Mutational analysis of a minibinder designed against a bacterial restriction endonuclease

The target is a bacterial restriction endonuclease, or possibly one domain of it. The site lies on helices near its N-terminus and the adjoining loops.

Target sequence: MNHEERIKQIVEIAYDRLCGKITGQRIEVSNEASLQLQLASILKTLGELYEETPDERFIIELEKNVTLGSGTFVKSKTEKAKIDIWFSLENVKNAEKHSCAIELKYFKKTNHREPNNRYDVFKDLHNLERYGGFVNAGYLLVATDHPHYINQDNFSPDTGDFDFREGRSYSAGTELLYRTSNPYGPPITLKGTYDFSWRAVETGLSFLFIRVDPWG

Starting sequence of the 90-residue binder: MKKKKKKEKEFLLEFFEEFAELIRDIQRKGFHEDEKTRKTLRDLLPNLIRKYVKSGLKSDPEVRKKLKKILKQLVKMGIITEEDMKKYLN

Structure prediction before any mutation:
């Protein structure tokens, strides 16, 4: 069995079910915690169906702490991460593991941290690109009720690099940085190539769903 | 003994219903047209059949009906043959 394909199907079907339940008014997702709960619930159900043998187990954890050290030297606690949703298909007989990290963001219109929220999305991509020693697959799901993240005409020149509006794309190796003397965070260099396409799931709620290669 | 078998039946029926829903989602998205997806479904089916056989409920009409519904969907999708379905239900 191709574990990469099983992981991909679990996540992509779960995402479509999540969207369908919101569109059909079966559930309401109003913040990051409710997004996490609803997606994780669907993932658990689907993941258990993808256990191929009696020795295989689907395991899911929320808020999973990981240490991303190289194994040669770990200098800083900044190499630790907390993964919003982590799951694994694990064989209890041969210790084989195939795992996935999913990072979540929910940006409300009432949140007044827009430029830094935009940076944090690219920081999540940066982190997911470095999870290869820990997971086999990575995804980012960004939800918002605020059209500025999707189609605002102009950003401040100081923060304009951090741009995931509809139709934006970035090549591998692109560097994104604040253009101010007191930046919120350091420059981010993307390892992957990304295209941003938003999905409206109901009036006033849209999703951005991105697969990330954890090896960059 | 009757309570244990009734709980096992309820678990099996729930598992079958979830599996049927998965197949419907795969079909709706058109994933079943991809050969890797078709292979995945074929590779998951032995686990479904193993649960059915080990349940001791092979002659239970409700259990057989639910499994038959799943297998018919897989035949319609070209994942298994009518002959395969007949073997699994025998």
């Amino acid at each position: 069995m191709n574990h990469e394909e099983r992981i991909k199907q679990i996540v992509e079907i779960a995402y479509d079910r999540l969207c369908g339940k919101i569109t059909g008014q079966r559930i309401e997702v109003s913040n990051e915690a409710s997004l996490q709960l609803q997606l994780a619930s669907i993932l658990k159900t689907l993941g258990e169906l993808y256990e191929e043998t009696p020795d295989e187990r689907f395991i899911i954890e929320l808020e999973k702490n990981v240490t991303l050290g190289s194994g040669t030297f770990v200098k800083s606690k900044t190499e630790k991460a907390k993964i919003d949703i982590w799951f694994s298909l694990e064989n209890v007989k041969n210790a084989e593991k195939h795992s996935c990290a999913i990072e979540l963001k929910y940006f409300k219109k009432t949140n007044h941290r827009e430029p830094n929220n935009r940076y944090d999305v690219f920081k999540d991509l940066h982190n997911l690109e470095r999870y290869g020693g820990f997971v086999n697959a990575g995804y980012l799901l960004v939800a918002t009720d605020h059209p500025h993240y999707i189609n605002q005409d102009n950003f401040s020149p100081d923060t304009g690099d951090f741009d995931f509006r509809e139709g934006r794309s970035y090549s591998a190796g692109t560097e994104l940085l604040y253009r101010t003397s007191n930046p919120y965070g350091p420059p981010i260099t993307l390892k992957g190539t990304y295209d941003f396409s938003w999905r409206a799931v109901e009036t006033g709620l849209s999703f951005l769903f991105i697969r990330v290669d954890p090896w960059g | 003994m009757k309570k244990k078998k009734k709980k096992e039946k309820e678990f099996l029926l729930e598992f079958f219903e979830e599996f049927a829903e998965l197949i419907r989602d795969i079909q709706r998205k058109g994933f079943h047209e991809d050969e890797k997806t078709r292979k995945t479904l074929r590779d998951l089916l032995p686990n479904l059949i193993r649960k059915y056989v080990k349940s001791g409920l092979k002659s239970d009409p409700e259990v057989r009906k639910k499994l038959k519904k799943i297998l018919k969907q897989l035949v319609k999708m070209g994942i298994i043959t009518e002959e395969d379905m007949k073997k699994y239900l025998n």

All structures and outcomes here are computational predictions, untested by experiment.

Initially, the binder's first helix lies against target Ile13, Asp16, Arg17, Thr45, Leu49 and Tyr50. Its second helix meets target Met1, Glu5, Gln9 and the stretch from Tyr50 to Pro54. Each design is a mutation of the reference, meaning the best binder so far, and is compared with it.

With D43F, the binder is predicted to bind about as tightly as the reference. Asp43, in its second helix, sits near the like charge of target Glu52, whereas phenylalanine packs against target Met1, Arg6, Tyr50 and Glu52. Binder Thr40 loses its contact with Tyr50, but it is unclear why the added packing brings no benefit. The mutation is set aside.

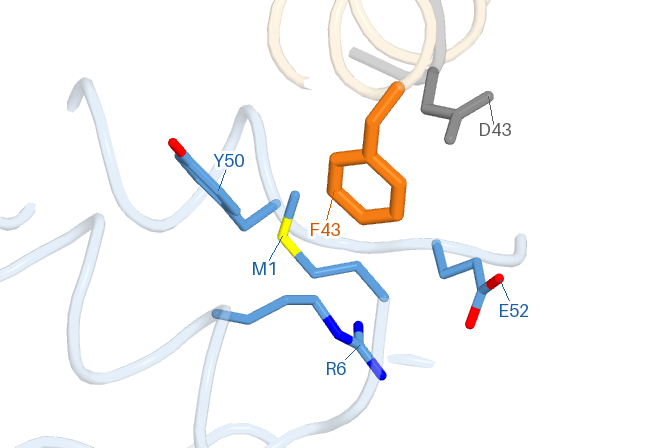
D43F near target Met1, Arg6, Tyr50 and Glu52, with the old binder laid onto the new pose (old side chain gray, new orange, target residues blue). The close-ups each come from a single predicted structure, whose polar contacts are dashed; the text goes by what most predictions agree on, which may be fewer bonds.

Once E14Q is introduced, the predicted interaction strengthens. This removes a negative charge from the binder's first helix, but neither side chain makes a steady contact with the target, so the contacts leave the gain unexplained. This design becomes the reference.

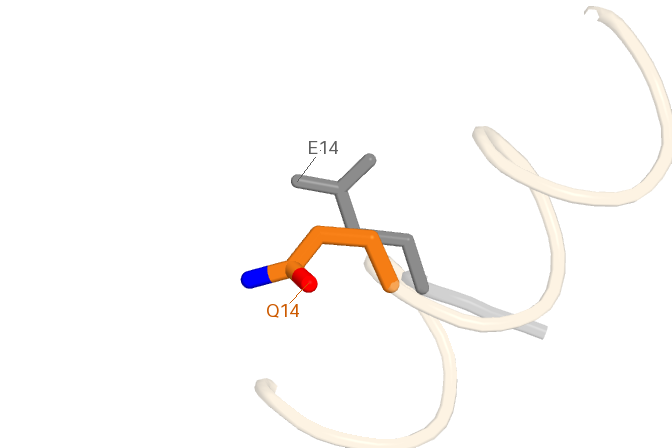
E14Q, with no target residue close enough to be drawn.

Applied to the reference, F15L favors binding in the model. Phe15, in the binder's first helix, rests on target Leu49, while leucine contacts both Leu49 and Glu48. The pose shifts, and binder Glu18 gains a hydrogen bond to target Thr45, although binder Leu22 gives up some packing. The smaller hydrophobic side chain may let the helix settle more comfortably. F15L is carried forward.

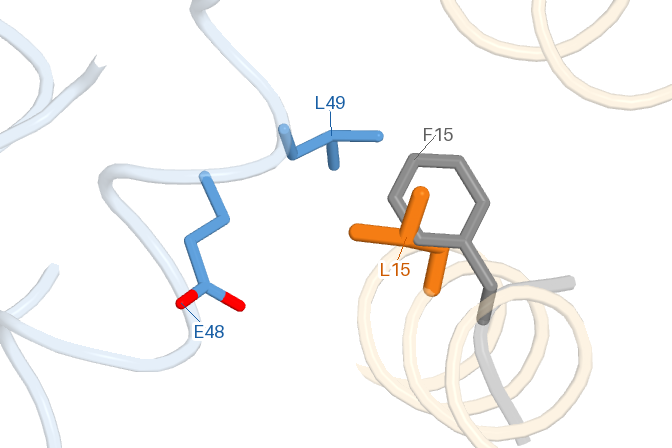
F15L beside target Glu48 and Leu49.

After E18F, the binder is predicted to bind more loosely. Its Glu18, in the first helix, forms a salt bridge with target Arg17 and a hydrogen bond with Thr45, and packs on Thr45, Leu46 and Leu49. Phenylalanine keeps some packing but can form neither polar bond, and the pose shifts. This spot seems to suit a nonpolar stem with a charged tip. Glu18 stays.

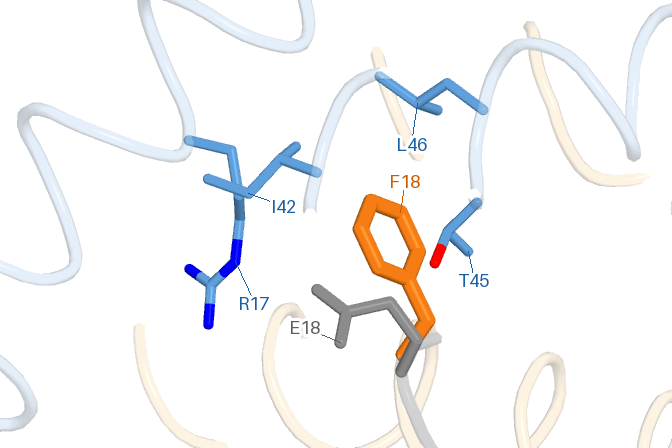
E18F near target Arg17, Ile42, Thr45 and Leu46, with the old binder laid onto the new pose.

With R50H, the binder is expected to bind far more loosely. Arg50, in its second helix, hydrogen-bonds to the backbone of target Glu51 and Glu52 and lies against Thr53 and Pro54. The variant has no reliably predicted pose, perhaps because histidine lacks the reach and hydrogen-bond donors to hold this loop. The reference is unchanged.

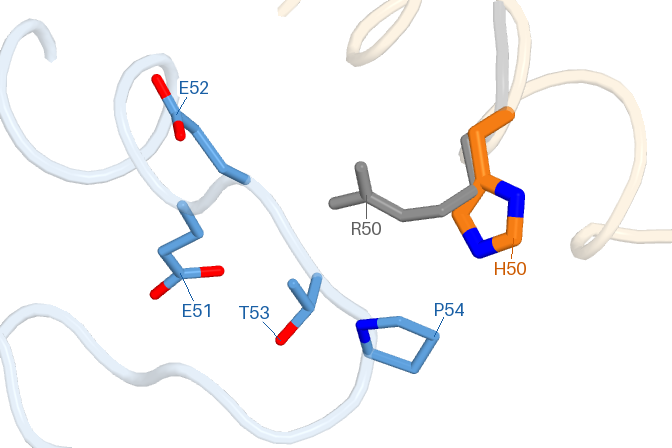
R50H near target Glu51, Glu52, Thr53 and Pro54, with the variant laid onto the earlier design's pose.

Once F11H is introduced, the modelled interaction grows stronger. Phe11, in the binder's first helix, only grazes target Glu48, whereas histidine hydrogen-bonds to it. A polar ring is plausibly the better partner for a carboxylate. F11H joins E14Q and F15L in the reference.

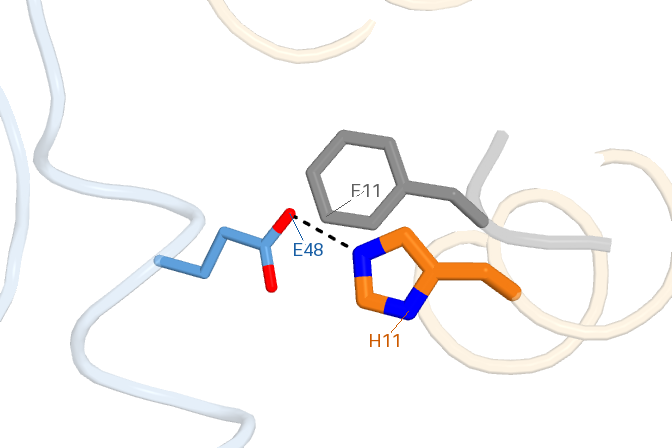
F11H beside target Glu48.

Applied to the reference, N47E is predicted to disfavor binding strongly. Asn47, in the binder's second helix, hydrogen-bonds to the backbone of target Leu49 and packs on Glu52. With glutamate, the binder cannot be placed with confidence. A carboxylate cannot donate a hydrogen bond and is probably repelled by target Glu51 and Glu52. Asn47 is retained.

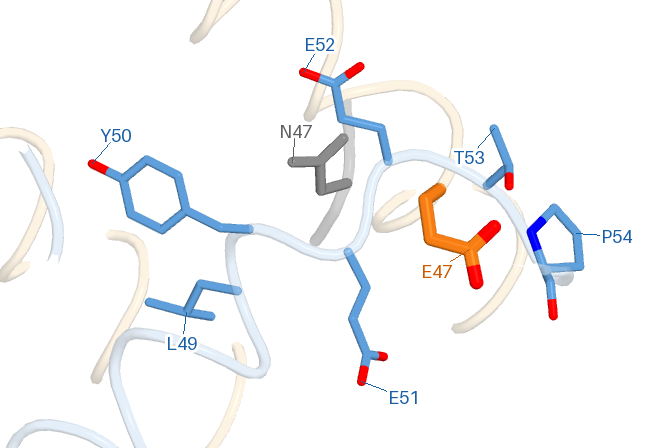
N47E beside the target stretch from Leu49 to Pro54.

After L15A, the binder is expected to bind much more loosely. Its Leu15 covers target Glu48 and Leu49, and the alanine variant yields no dependable pose. A methyl group is presumably too small for this surface, so the earlier gain from replacing phenylalanine looks like a matter of fit more than of smallness. Leu15 stays.

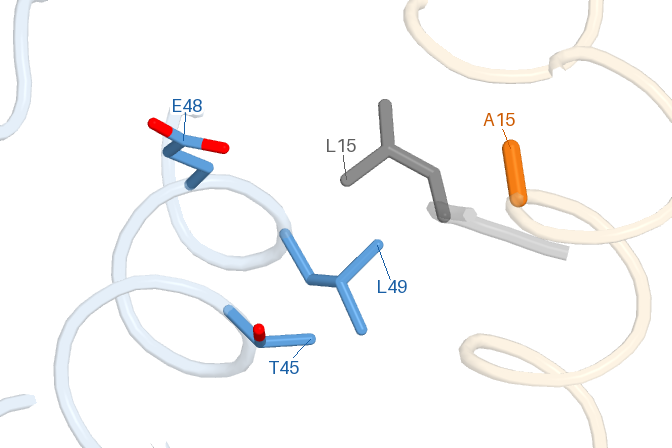
L15A near target Thr45, Glu48 and Leu49.

With L22D, the binder is predicted to bind far less tightly. Leu22, in its first helix, packs against target Ile13 and Leu46, while aspartate leaves the pose uncertain. Burying a charge against these hydrocarbon side chains is probably costly. The mutation is dropped.

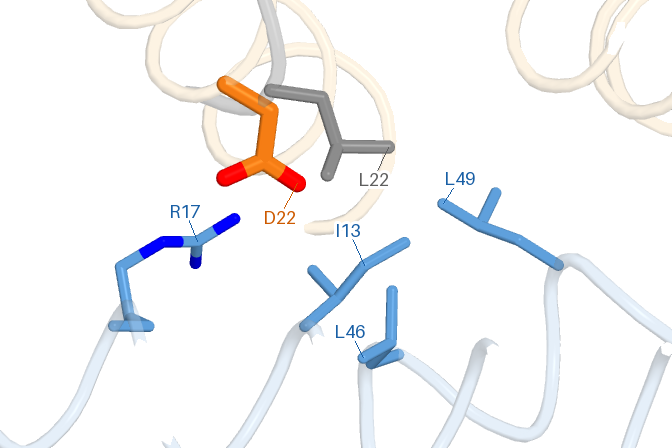
L22D near target Ile13, Arg17, Leu46 and Leu49, with the variant laid onto the earlier design's pose.

Once L44Q is introduced, the computed interaction weakens sharply. Both leucine and glutamine at this position in the binder's second helix touch target Tyr50, so the contacts alone do not explain the drop. A polar amide may be poorly tolerated in these hydrophobic surroundings. Leu44 is kept.

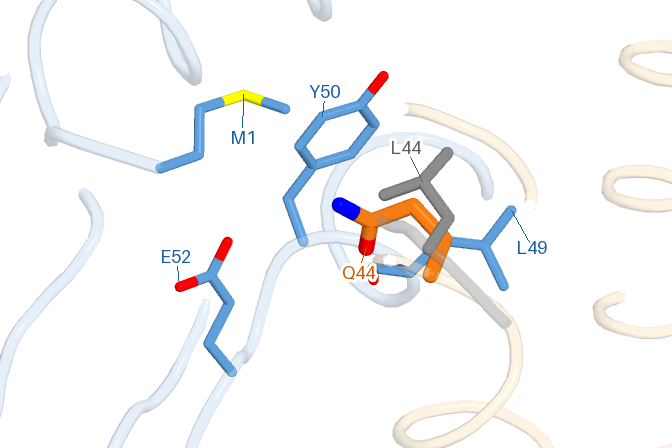
L44Q near target Met1, Leu49, Tyr50 and Glu52.

Applied to the reference, L48Y strongly disfavors predicted binding. Leu48, in the binder's second helix, just brushes target Leu49, and tyrosine packs against it. However, the pose shifts, and binder Glu18 loses its packing on target Thr45 and Leu46. Despite new salt bridges to target Arg17 and Lys21, the larger ring appears to unseat the first helix. The reference stands.

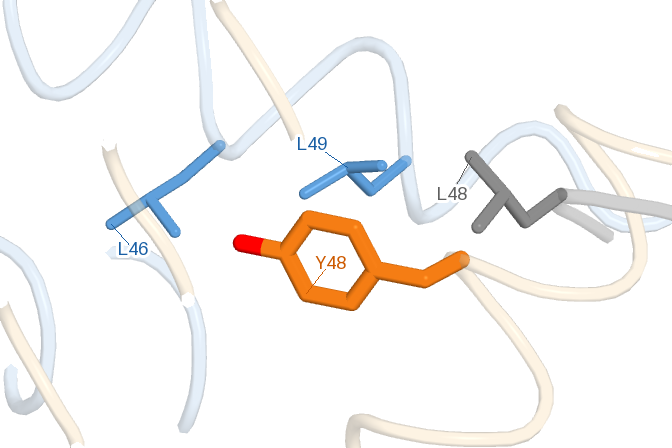
L48Y near target Leu46 and Leu49.

After R50Y, the binder is predicted to hold the target more loosely. Tyrosine keeps the contact that binder Arg50 makes with target Pro54, but loses the one with Thr53 and the hydrogen bond to the Glu51 backbone. Binder Asn47 also loses its backbone bond to target Leu49. The predicted penalty is smaller than with histidine, but neither ring seems to replace arginine's grip on the loop. Arg50 stays.

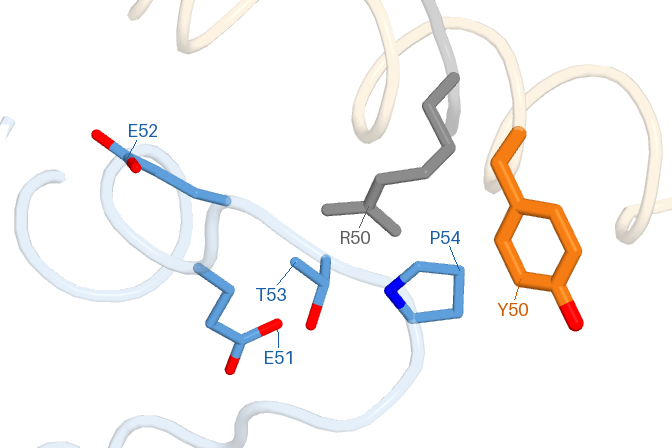
R50Y near target Glu51, Glu52, Thr53 and Pro54.

With D43F, now made alongside F11H, E14Q and F15L, the binder is predicted to bind more tightly. Its Asp43 here touches only target Met1, whereas phenylalanine again spans Met1, Arg6, Tyr50 and Glu52. Binder Leu44 also reaches target Leu49, and binder Arg50 regains its bond to the Glu52 backbone. The intervening mutations may have positioned the binder to profit from the ring, though no single one can be credited. This time D43F is adopted.

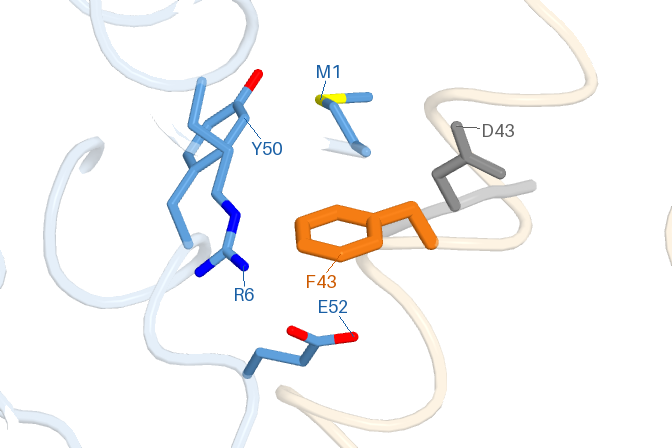
D43F beside target Met1, Arg6, Tyr50 and Glu52.

Once K5Q is introduced, the predicted interaction remains much the same. Neither side chain, near the start of the binder's first helix, steadily touches the target, and the minor contact changes elsewhere have no evident net effect. Lys5 is retained.

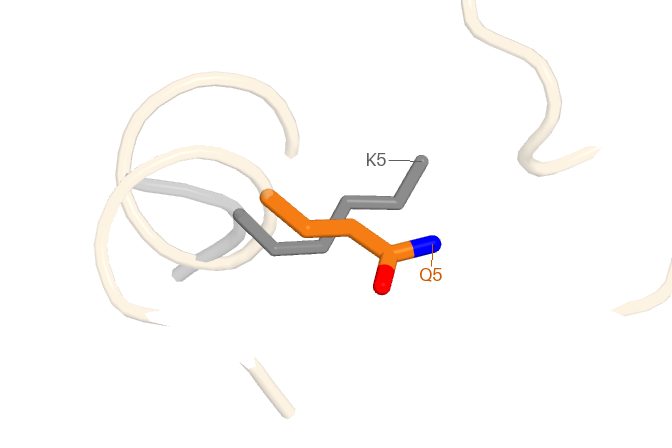
K5Q, with no target residue near enough to be drawn.

Applied to the reference, L44F heavily disfavors binding in the model. Binder Leu44 packs on target Leu49 and Tyr50, and phenylalanine adds Leu46. Yet binder Leu15 loses target Glu48, and binder Glu18 loses target Leu46 and Leu49, even as salt bridges form elsewhere. The ring may crowd out the first helix. Together with L44Q, this suggests that the position needs both leucine's size and its hydrophobicity. Leu44 remains.

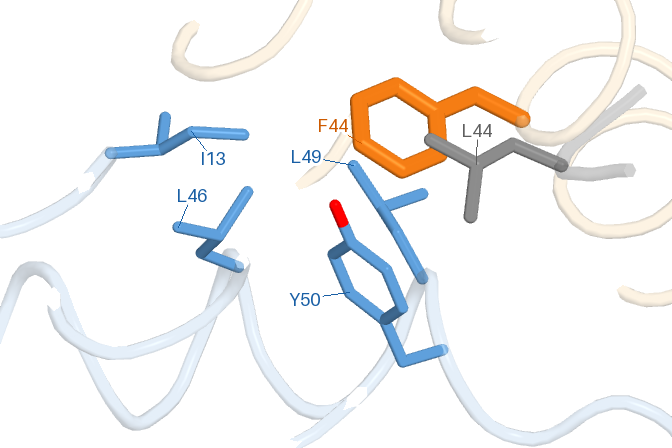
L44F near target Ile13, Leu46, Leu49 and Tyr50.

After K29R, the binder is predicted to bind as before. Lys29, late in its first helix, forms a salt bridge with target Asp16, while arginine makes no lasting contact. This peripheral bridge may contribute little, or small packing gains elsewhere may offset its loss. The mutation is not kept.

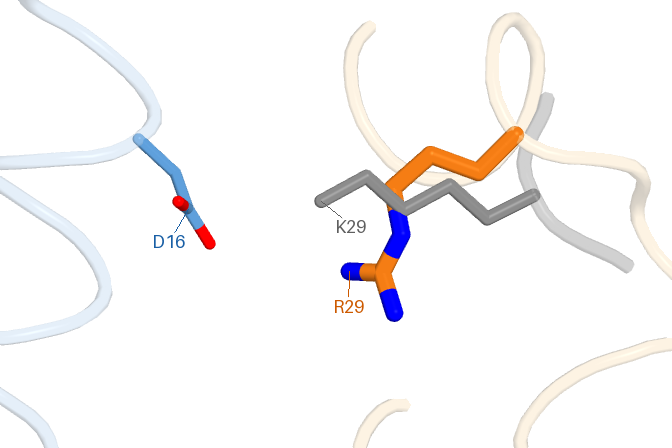
K29R near target Asp16.

With Q73T, the binder is expected to bind much like the reference. The position lies in its third helix, where neither residue has a steady contact with the target. The reference is unchanged.

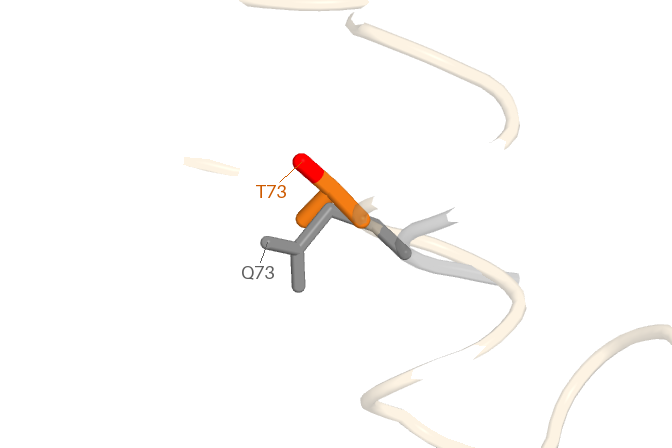
Q73T, with no target residue close enough to be shown.

Once K54L is introduced, the modelled interaction persists essentially unaltered. Lys54, in the binder's second helix, only skims target Pro54, and leucine makes no steady contact, so there seems little to gain or lose. Lys54 stays.

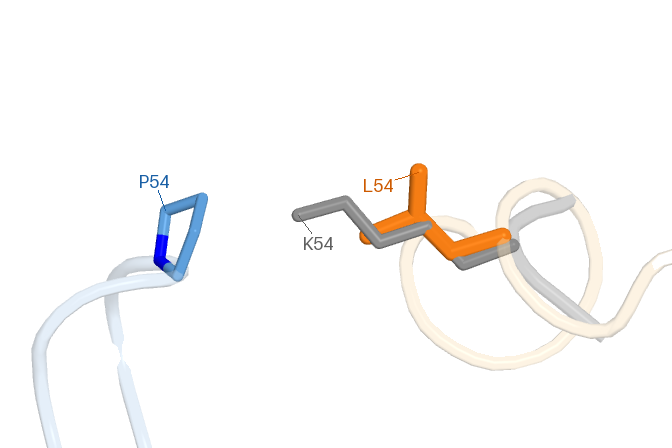
K54L near target Pro54.

The best design overall carries F11H, E14Q, F15L and D43F. It is predicted to bind far better than the starting binder, with a confidently modelled interface.

Final sequence: MKKKKKKEKEHLLQLFEEFAELIRDIQRKGFHEDEKTRKTLRFLLPNLIRKYVKSGLKSDPEVRKKLKKILKQLVKMGIITEEDMKKYLN

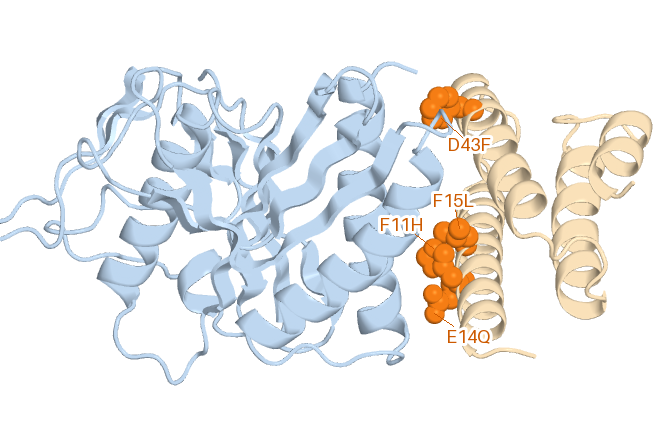
The final complex, with the target in pale blue, the binder in pale orange and the side chains that differ from the start as orange spheres.

The predictions favor a binder that covers the hydrophobic patch of target Ile13, Leu46, Leu49 and Tyr50 with leucines at binder positions 15, 22 and 44. Around this patch, they favor binder His11 to hydrogen-bond with target Glu48, and binder Glu18 to pair with target Arg17 while resting on Thr45. Binder Asn47 and Arg50 supply hydrogen bonds to the target backbone from Leu49 to Glu52. Binder Phe43 helps by covering target Met1, Arg6, Tyr50 and Glu52, though only in the later background, and glutamine is preferred to glutamate at binder position 14 for reasons that remain unclear.

In the binder, the predictions argue against alanine at position 15, acidic residues at 22 and 47, a polar amide at 44, and aromatic rings at 15, 18, 44, 48 and 50. The mutations tried at positions 5, 29, 54 and 73 make little predicted difference.